A phenylalanine sits on a strand of our target, a nitrogen fixation protein from Alphaproteobacteria, amid a site of aliphatic side chains, loops and scattered charges. Every structure here, and every gain, loss or tie, was computed rather than measured.

The target: MSNQKTCPSTTGDTATAEIIGVIGTDGLVRNIPTPIPLTDEMRESVGPRPERIFRLAGPCMEGRCANWQNKACALIDRMREQAERLQLATDAADKLPRCAIRPTCVWWRQRGPEACQICPQVAYNPS

The starting binder: NKSKKEKRYIRKQYKTLSKIIEILDASDDFDKKEVRRLVKEFMSLVRENYSPMARLFLRILRSWLKEHGLIFFLN

Structure prediction before any mutation:
Amino acid sequence: MSNQKTCPSTTGDTATAEIIGVIGTDGLVRNIPTPIPLTDEMRESVGPRPERIFRLAGPCMEGRCANWQNKACALIDRMREQAERLQLATDAADKLPRCAIRPTCVWWRQRGPEACQICPQVAYNPS
Amino acid sequence: NKSKKEKRYIRKQYKTLSKIIEILDASDDFDKKEVRRLVKEFMSLVRENYSPMARLFLRILRSWLKEHGLIFFLN
């Protein structure tokens, strides 16, 4: 049985990417209940950077990913540090955001609920 | 190949959808009249330009409305 981990912040370059959320005009990610595969037709319609308006999920590439350090994804830790530096509110929510990929999400596995409170704000990736 | 008109409608559909979702996500006590007005505006934009992106946005909107018991706003 594959022990596949899911990256919650992939790009449109990932062929098997799925839409798991919408990035609002306020810059925050709001998840949808069921992932939607990102088709070639949609890619052509939205343009070159679908991750600018959608939160995309795909396979975690682990050691093949530039963010993989010390057998873990370092991106969520860097984003926590950034949220603290910018004094963003990350502790007020009593309830976790809905998330279709939580059971296999690499950020959930590393940090649990703390990751999910930060996750909506990670949509400011400049890629 | 997309036209300038299609791109303009996609952007308007996205912005209207984003506003609906923002209101629904912000609290359980939201202005239902404003949400209904925005849903009507969104549907008008979709009817004027029905693209693969419009279909996707509508699928997302249906999901959010269903979760809040407001699917009938699409009628």
């Amino acid at each position: 049985m594959s022990n596949q981990k899911t990256c919650p912040s992939t790009t449109g370059d990932t062929a098997t990417a799925e839409i798991i959320g919408v990035i609002g005009t306020d810059g925050l990610v709001r998840n949808i209940p069921t992932p939607i595969p990102l088709t070639d037709e949609m890619r052509e319609s939205v343009g070159p950077r679908p991750e600018r308006i959608f939160r995309l999920a795909g396979p975690c590439m682990e050691g093949r990913c530039a963010n993989w350090q010390n057998k873990a994804c370092a991106l969520i830790d860097r984003m926590r540090e950034q949220a603290e530096r910018l004094q963003l509110a990350t502790d007020a929510a009593d309830k976790l955001p809905r998330c279709a990929i939580r059971p296999t999400c690499v950020w959930w596995r590393q940090r649990g609920p703390e990751a999910c409170q930060i996750c909506p704000q990670v949509a400011y990736n400049p890629s | 190949n997309k036209s300038k008109k299609e791109k303009r409608y996609i952007r308007k559909q996205y912005k209207t959808l984003s506003k609906i979702i923002e209101i629904l996500d912000a609290s359980d006590d939201f202005d239902k009249k404003e949400v209904r007005r925005l849903v009507k505006e969104f549907m008008s934009l979709v009817r004027e330009n029905y693209s693969p992106m419009a279909r996707l946005f509508l699928r997302i909107l249906r999901s959010w409305l269903k979760e809040h018991g407001l699917i009938f706003f699409l009628n």

Binder helix 3 lay across that phenylalanine, F54, while helix 1 ran past target residues I23 to R30.

## Trial 1: E22K

We began with E22K in helix 1, where the glutamate touched target R30 and the similarly charged D26. Binding-wise, the variant was predicted to be improved, and it became the running best. The lysine kept the R30 contact, and relief of the repulsion with D26 probably helped.

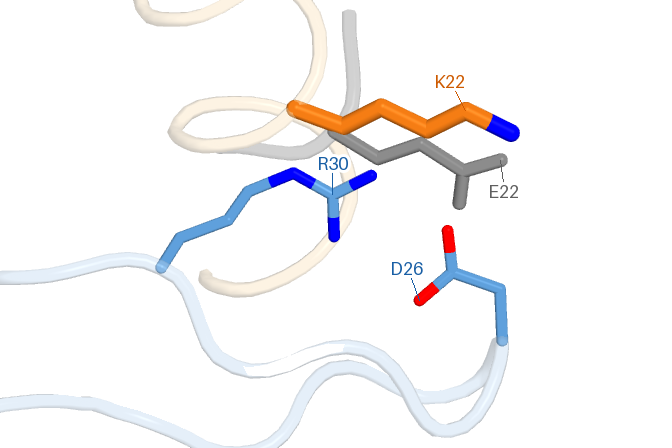
E22K beside target D26 and R30, with the old side chain gray, the new one orange and target residues blue. Only one of the repeated predictions is pictured each time, with dashes for its possible hydrogen bonds; only those that persist from model to model count as bonds in the text.

## Trial 2: Y14S/R55N/R59I

Binder Y14 hydrogen-bonded to the target backbone at I23 and G24, R55 paired with target E41, and R59 leaned on I36. When Y14S/R55N/R59I was made, predicted binding fell sharply. No reliable pose emerged, leaving the blame unassigned.

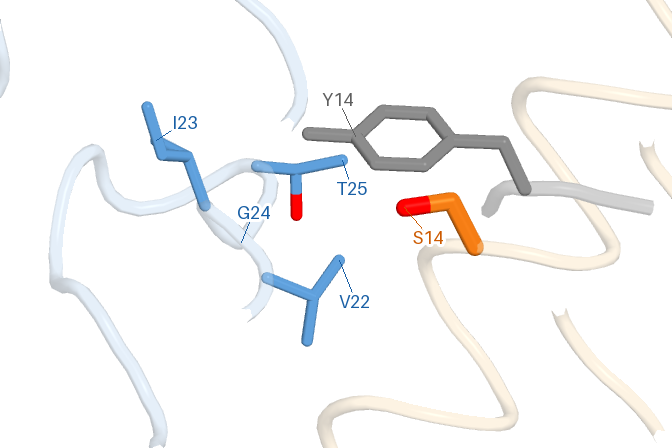
Y14S near target V22 through T25.

## Trial 3: K2R/D25K/F57M

Binder K2, in a loop, hydrogen-bonded to the backbone of target S45, D25 formed a salt bridge with R30, and F57 met F54. With K2R/D25K/F57M, the modelled grip was far worse, with no convincing placement. A lysine facing an arginine is one plausible culprit.

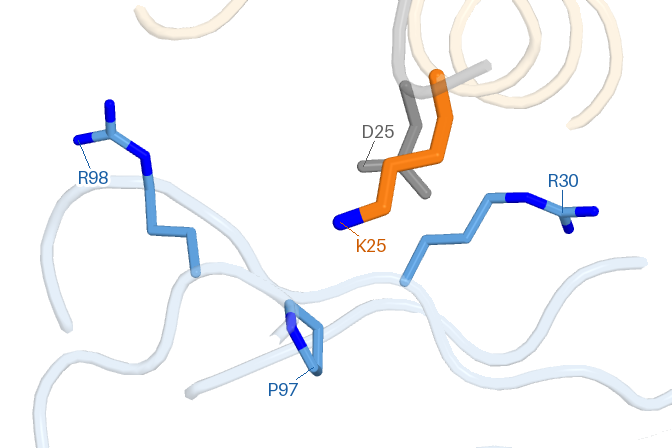
D25K with target R30, P97 and R98.

## Trial 4: Y14A/I60M/W64M

Besides Y14, this trial changed helix 3, where I60 touched target V22 and F54, and W64 touched P33. Predicted binding of Y14A/I60M/W64M was badly impaired. Both methionines found hydrophobic contacts, but A14 had no lasting partner and binder S18 lost its hydrogen bonds to target T25. That points tentatively to the missing tyrosine.

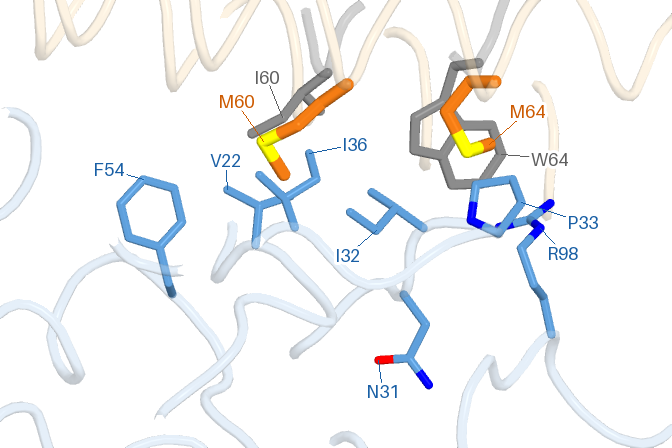
I60M/W64M with target V22, I32, P33, F54 and R98.

## Trial 5: K2R/Y14S

Here K2R/Y14S altered the binder's contacts with target S45 and with I23 through T25. Computed binding went down steeply. R2 still bonded to the target backbone, whereas S14 only grazed I53, and S18's bonds vanished again. Serine was probably too short to stand in for tyrosine.

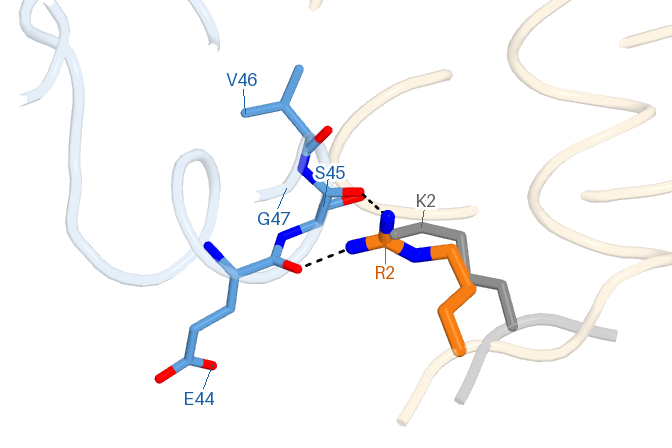
K2R beside target E44 through G47.

## Trial 6: S18T/R59K

Binder S18 hydrogen-bonded to target T25, and R59 rested on I36. With S18T/R59K, the predicted grip was about the same, and the running best stood. K59 kept its contact, while T18 traded hydrogen bonds for packing against target G24, suggesting those bonds were replaceable.

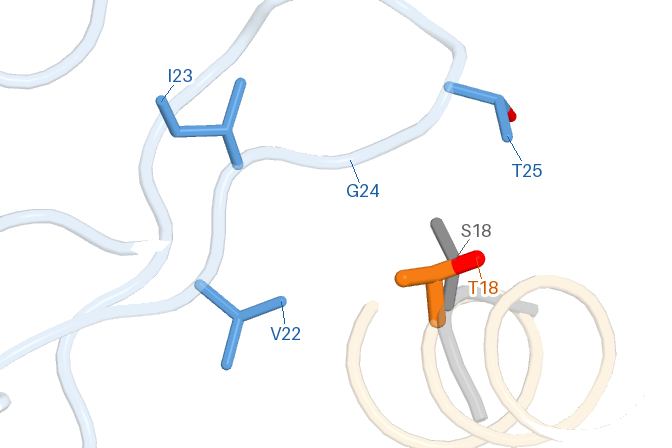
S18T near target G24 and T25.

## Trial 7: L58A

L58A shortened a helix 3 residue with no persistent target contact. Binding-wise, the prediction was essentially unchanged, and the change was not kept. Alanine made no lasting contact either, as befits a position outside the interface.

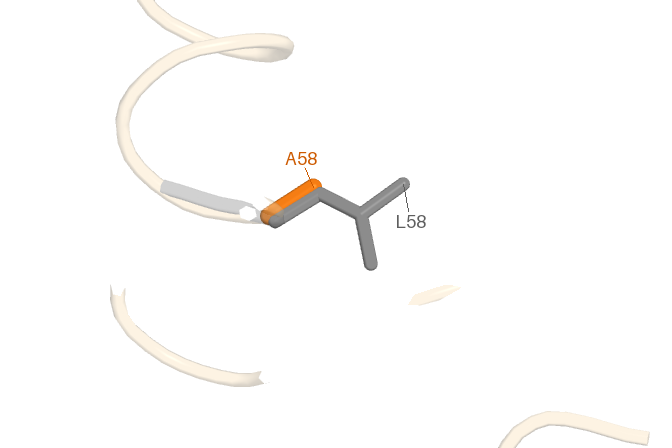
L58A, with no target residue close enough to draw.

## Trial 8: Y14E/R55M

Binder Y14 bonded to the target backbone, and R55 paired with target E41. When Y14E/R55M was made, expected binding plunged, and no dependable pose was found. Losing the aromatic ring, the salt bridge or both could explain it.

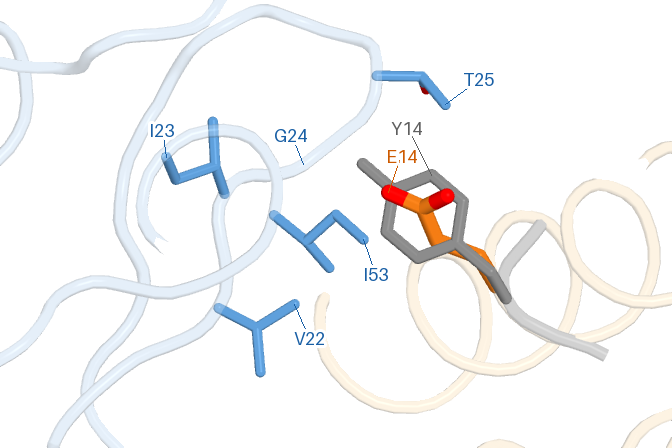
Y14E near target V22 through T25 and I53.

## Trial 9: P52V/F57Y

In helix 3, P52 touched target E41 and F57 touched F54. With P52V/F57Y, the binder was predicted to grip better, and this became the running best. V52 also reached target S45, Y57 stayed on F54, and Y14 added a bond to the backbone of T25. Broader packing may have helped, though neither change was tested alone.

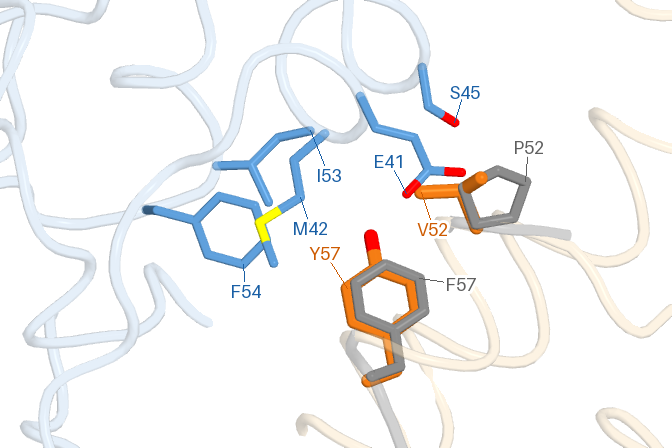
P52V/F57Y with target E41, S45 and F54.

## Trial 10: R11Y/S18L/I21D

In helix 1, R11 had no regular partner, S18 bonded to target T25, and I21 touched V22 and R30. Predicted binding of R11Y/S18L/I21D was about level, so the running best remained. Y11 brushed target T25, L18 met G24, and D21 formed a salt bridge with R30. These gains perhaps offset lost hydrogen bonds and packing.

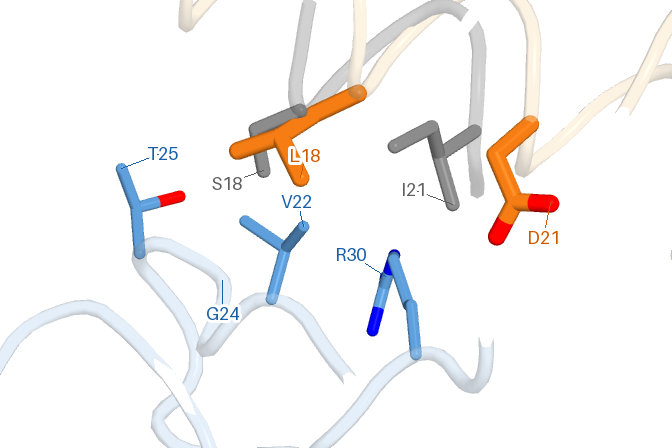
S18L/I21D with target V22, G24, T25 and R30.

## Trial 11: K2R/I60Q

Binder K2 contacted target S45, and I60 sat against V22. Making K2R/I60Q sent computed binding far down, without a trustworthy pose. Polar glutamine may suit this greasy patch poorly, although K2R cannot be cleared.

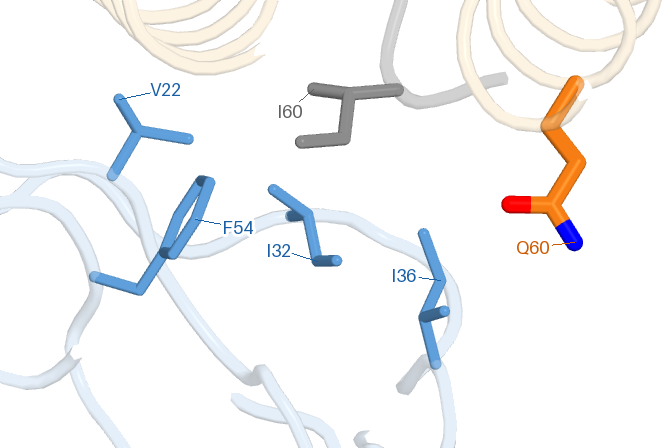
I60Q overlaid on the earlier pose, near target V22, I32, I36 and F54.

## Trial 12: I21Y/K22Y

Binder I21 and K22 both touched target R30, and I21 also met V22. With I21Y/K22Y, the predicted grip was much worse. Two adjacent rings may have crowded this spot, but there was no credible pose to check.

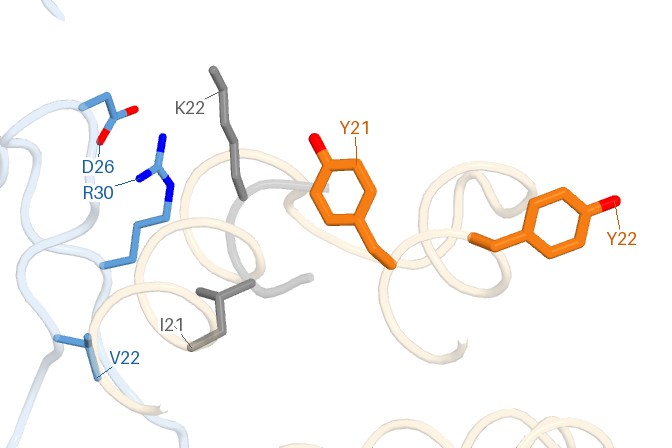
I21Y/K22Y overlaid on the earlier pose, near target V22, D26 and R30.

## Trial 13: V52K/L56M/Y57Q

Binder L56 nestled among target I19, I36, M42 and F54, flanked by V52 on E41 and S45, and Y57 on F54. Binding-wise, V52K/L56M/Y57Q was predicted to be severely impaired, and its placement was uncertain. Adding polar groups while reshaping the central leucine probably disrupted hydrophobic packing.

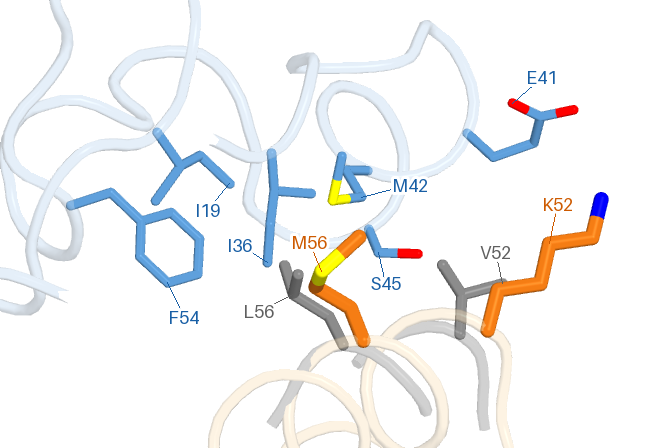
V52K/L56M with target I19, I36, E41, M42, S45 and F54.

## Trial 14: K2L/S18M/Y50N

Binder K2 and S18 bonded to target S45 and T25 respectively, while Y50, in a loop, had no stable contact. When K2L/S18M/Y50N was made, modelled binding dropped heavily. The binder shifted: L2 and M18 lacked partners, N50 skimmed target S45, and Y14 lost its backbone bonds. Which change caused the shift was unclear.

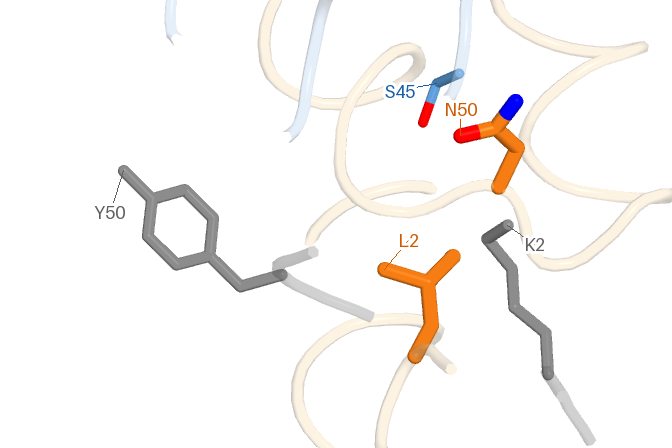
K2L/Y50N near target S45, with the two binders overlaid.

## Trial 15: K2H/W64T

Binder K2 contacted target S45, and W64 covered I32 and P33. With K2H/W64T, the expected grip was about the same, and the running best stayed. H2 disengaged and T64 scarcely reached P33, while binder K22 paired with target D26. Apparently neither original side chain was essential.

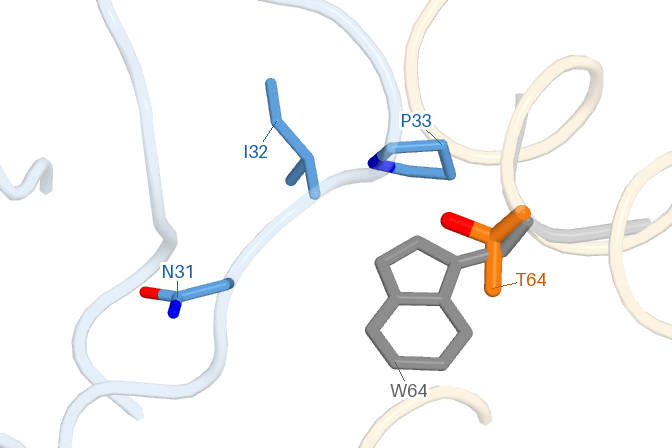
W64T beside target N31, I32 and P33.

## Trial 16: Y14P/S63A/W64H

Binder Y14 bonded to the target backbone from I23 to T25, and S63 and W64 both touched P33. Predicted binding of Y14P/S63A/W64H was greatly impaired, with no secure pose. Proline lacks tyrosine's hydroxyl and can kink a helix, making it the likeliest suspect.

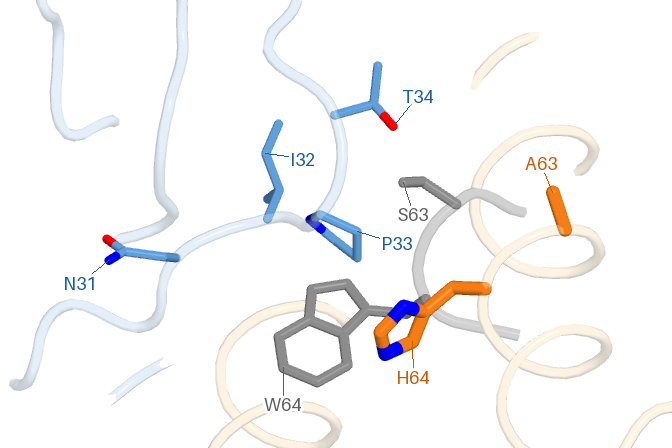
S63A/W64H overlaid on the earlier pose, near target N31 through T34.

## Trial 17: V52M/L56E

Binder V52 touched target E41 and S45, and L56 filled the hydrophobic patch around F54. On making V52M/L56E, computed binding went far down. M52 still packed against target E41 and M42, but E56 retained only M42. A carboxylate among nonpolar side chains was probably costly.

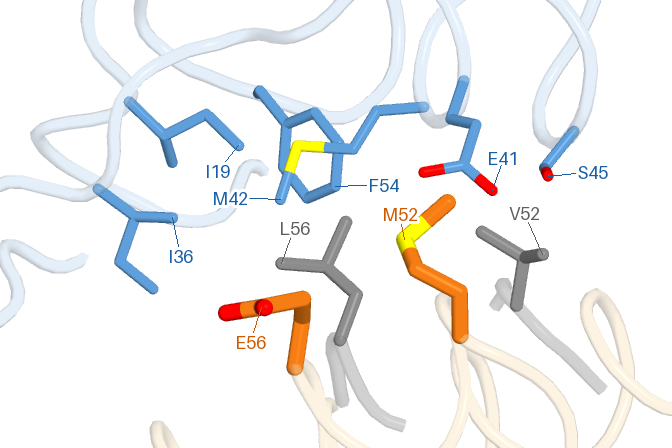
V52M/L56E with target I19, I36, E41, M42, S45 and F54.

## Trial 18: K15I/S18L/W64I

Binder K15 grazed target T25, S18 hydrogen-bonded to it, and W64 lay on I32 and P33. With K15I/S18L/W64I, the predicted grip was better, giving a new running best. I15 still only grazed T25, I64 kept P33, and L18 packed against target V22 and G24, while Y14 also reached V22. Hydrophobic packing may have outweighed the lost hydrogen bonds, but S18L had also appeared in a tie, so it cannot take sole credit.

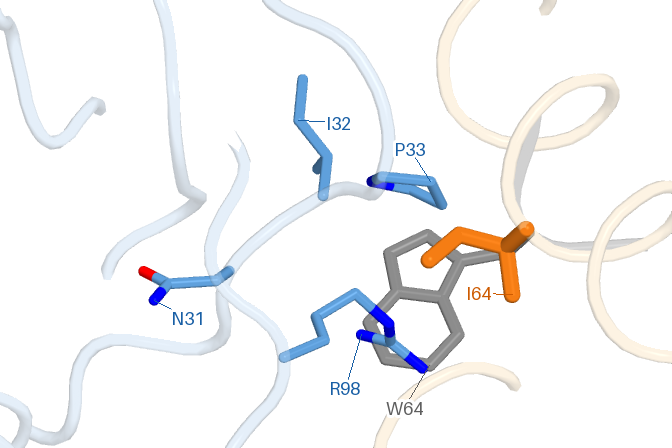
W64I with target I32, P33 and R98.

## What this target wants

That design was the overall best. It carried K15I/S18L/E22K/P52V/F57Y/W64I and was predicted to bind far better than the start, with a confidently modelled interface.

Its sequence: NKSKKEKRYIRKQYITLLKIIKILDASDDFDKKEVRRLVKEFMSLVRENYSVMARLYLRILRSILKEHGLIFFLN

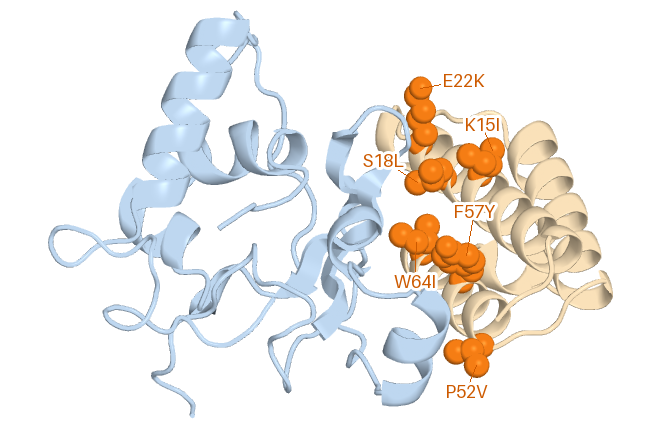
The final complex, with the target pale blue, the binder pale orange and changed side chains as orange spheres.

The predictions favor a hydrophobic face on binder helix 3: L56 among target I19, I36, M42 and F54, I60 against V22 and I32, and V52, M53 and an aromatic at 57 around the M42 and F54 patch. On helix 1, they favor tyrosine at 14, reaching the backbone of target I23. Every variant replacing it fared far worse, though all carried other changes. Leucine fitted at 18, and lysine beat glutamate at 22, near target D26.

Around the rim, the best model paired binder R55 with target E41, D28 with K95, and D25 and E67 with R98. Binder position 58 tolerated alanine, and 64 did not need a large ring.

The predictions argue, mostly from combined changes, against losing Y14, placing polar or charged side chains at 56 or 60, putting tyrosines at both 21 and 22, or reversing the charge at 25.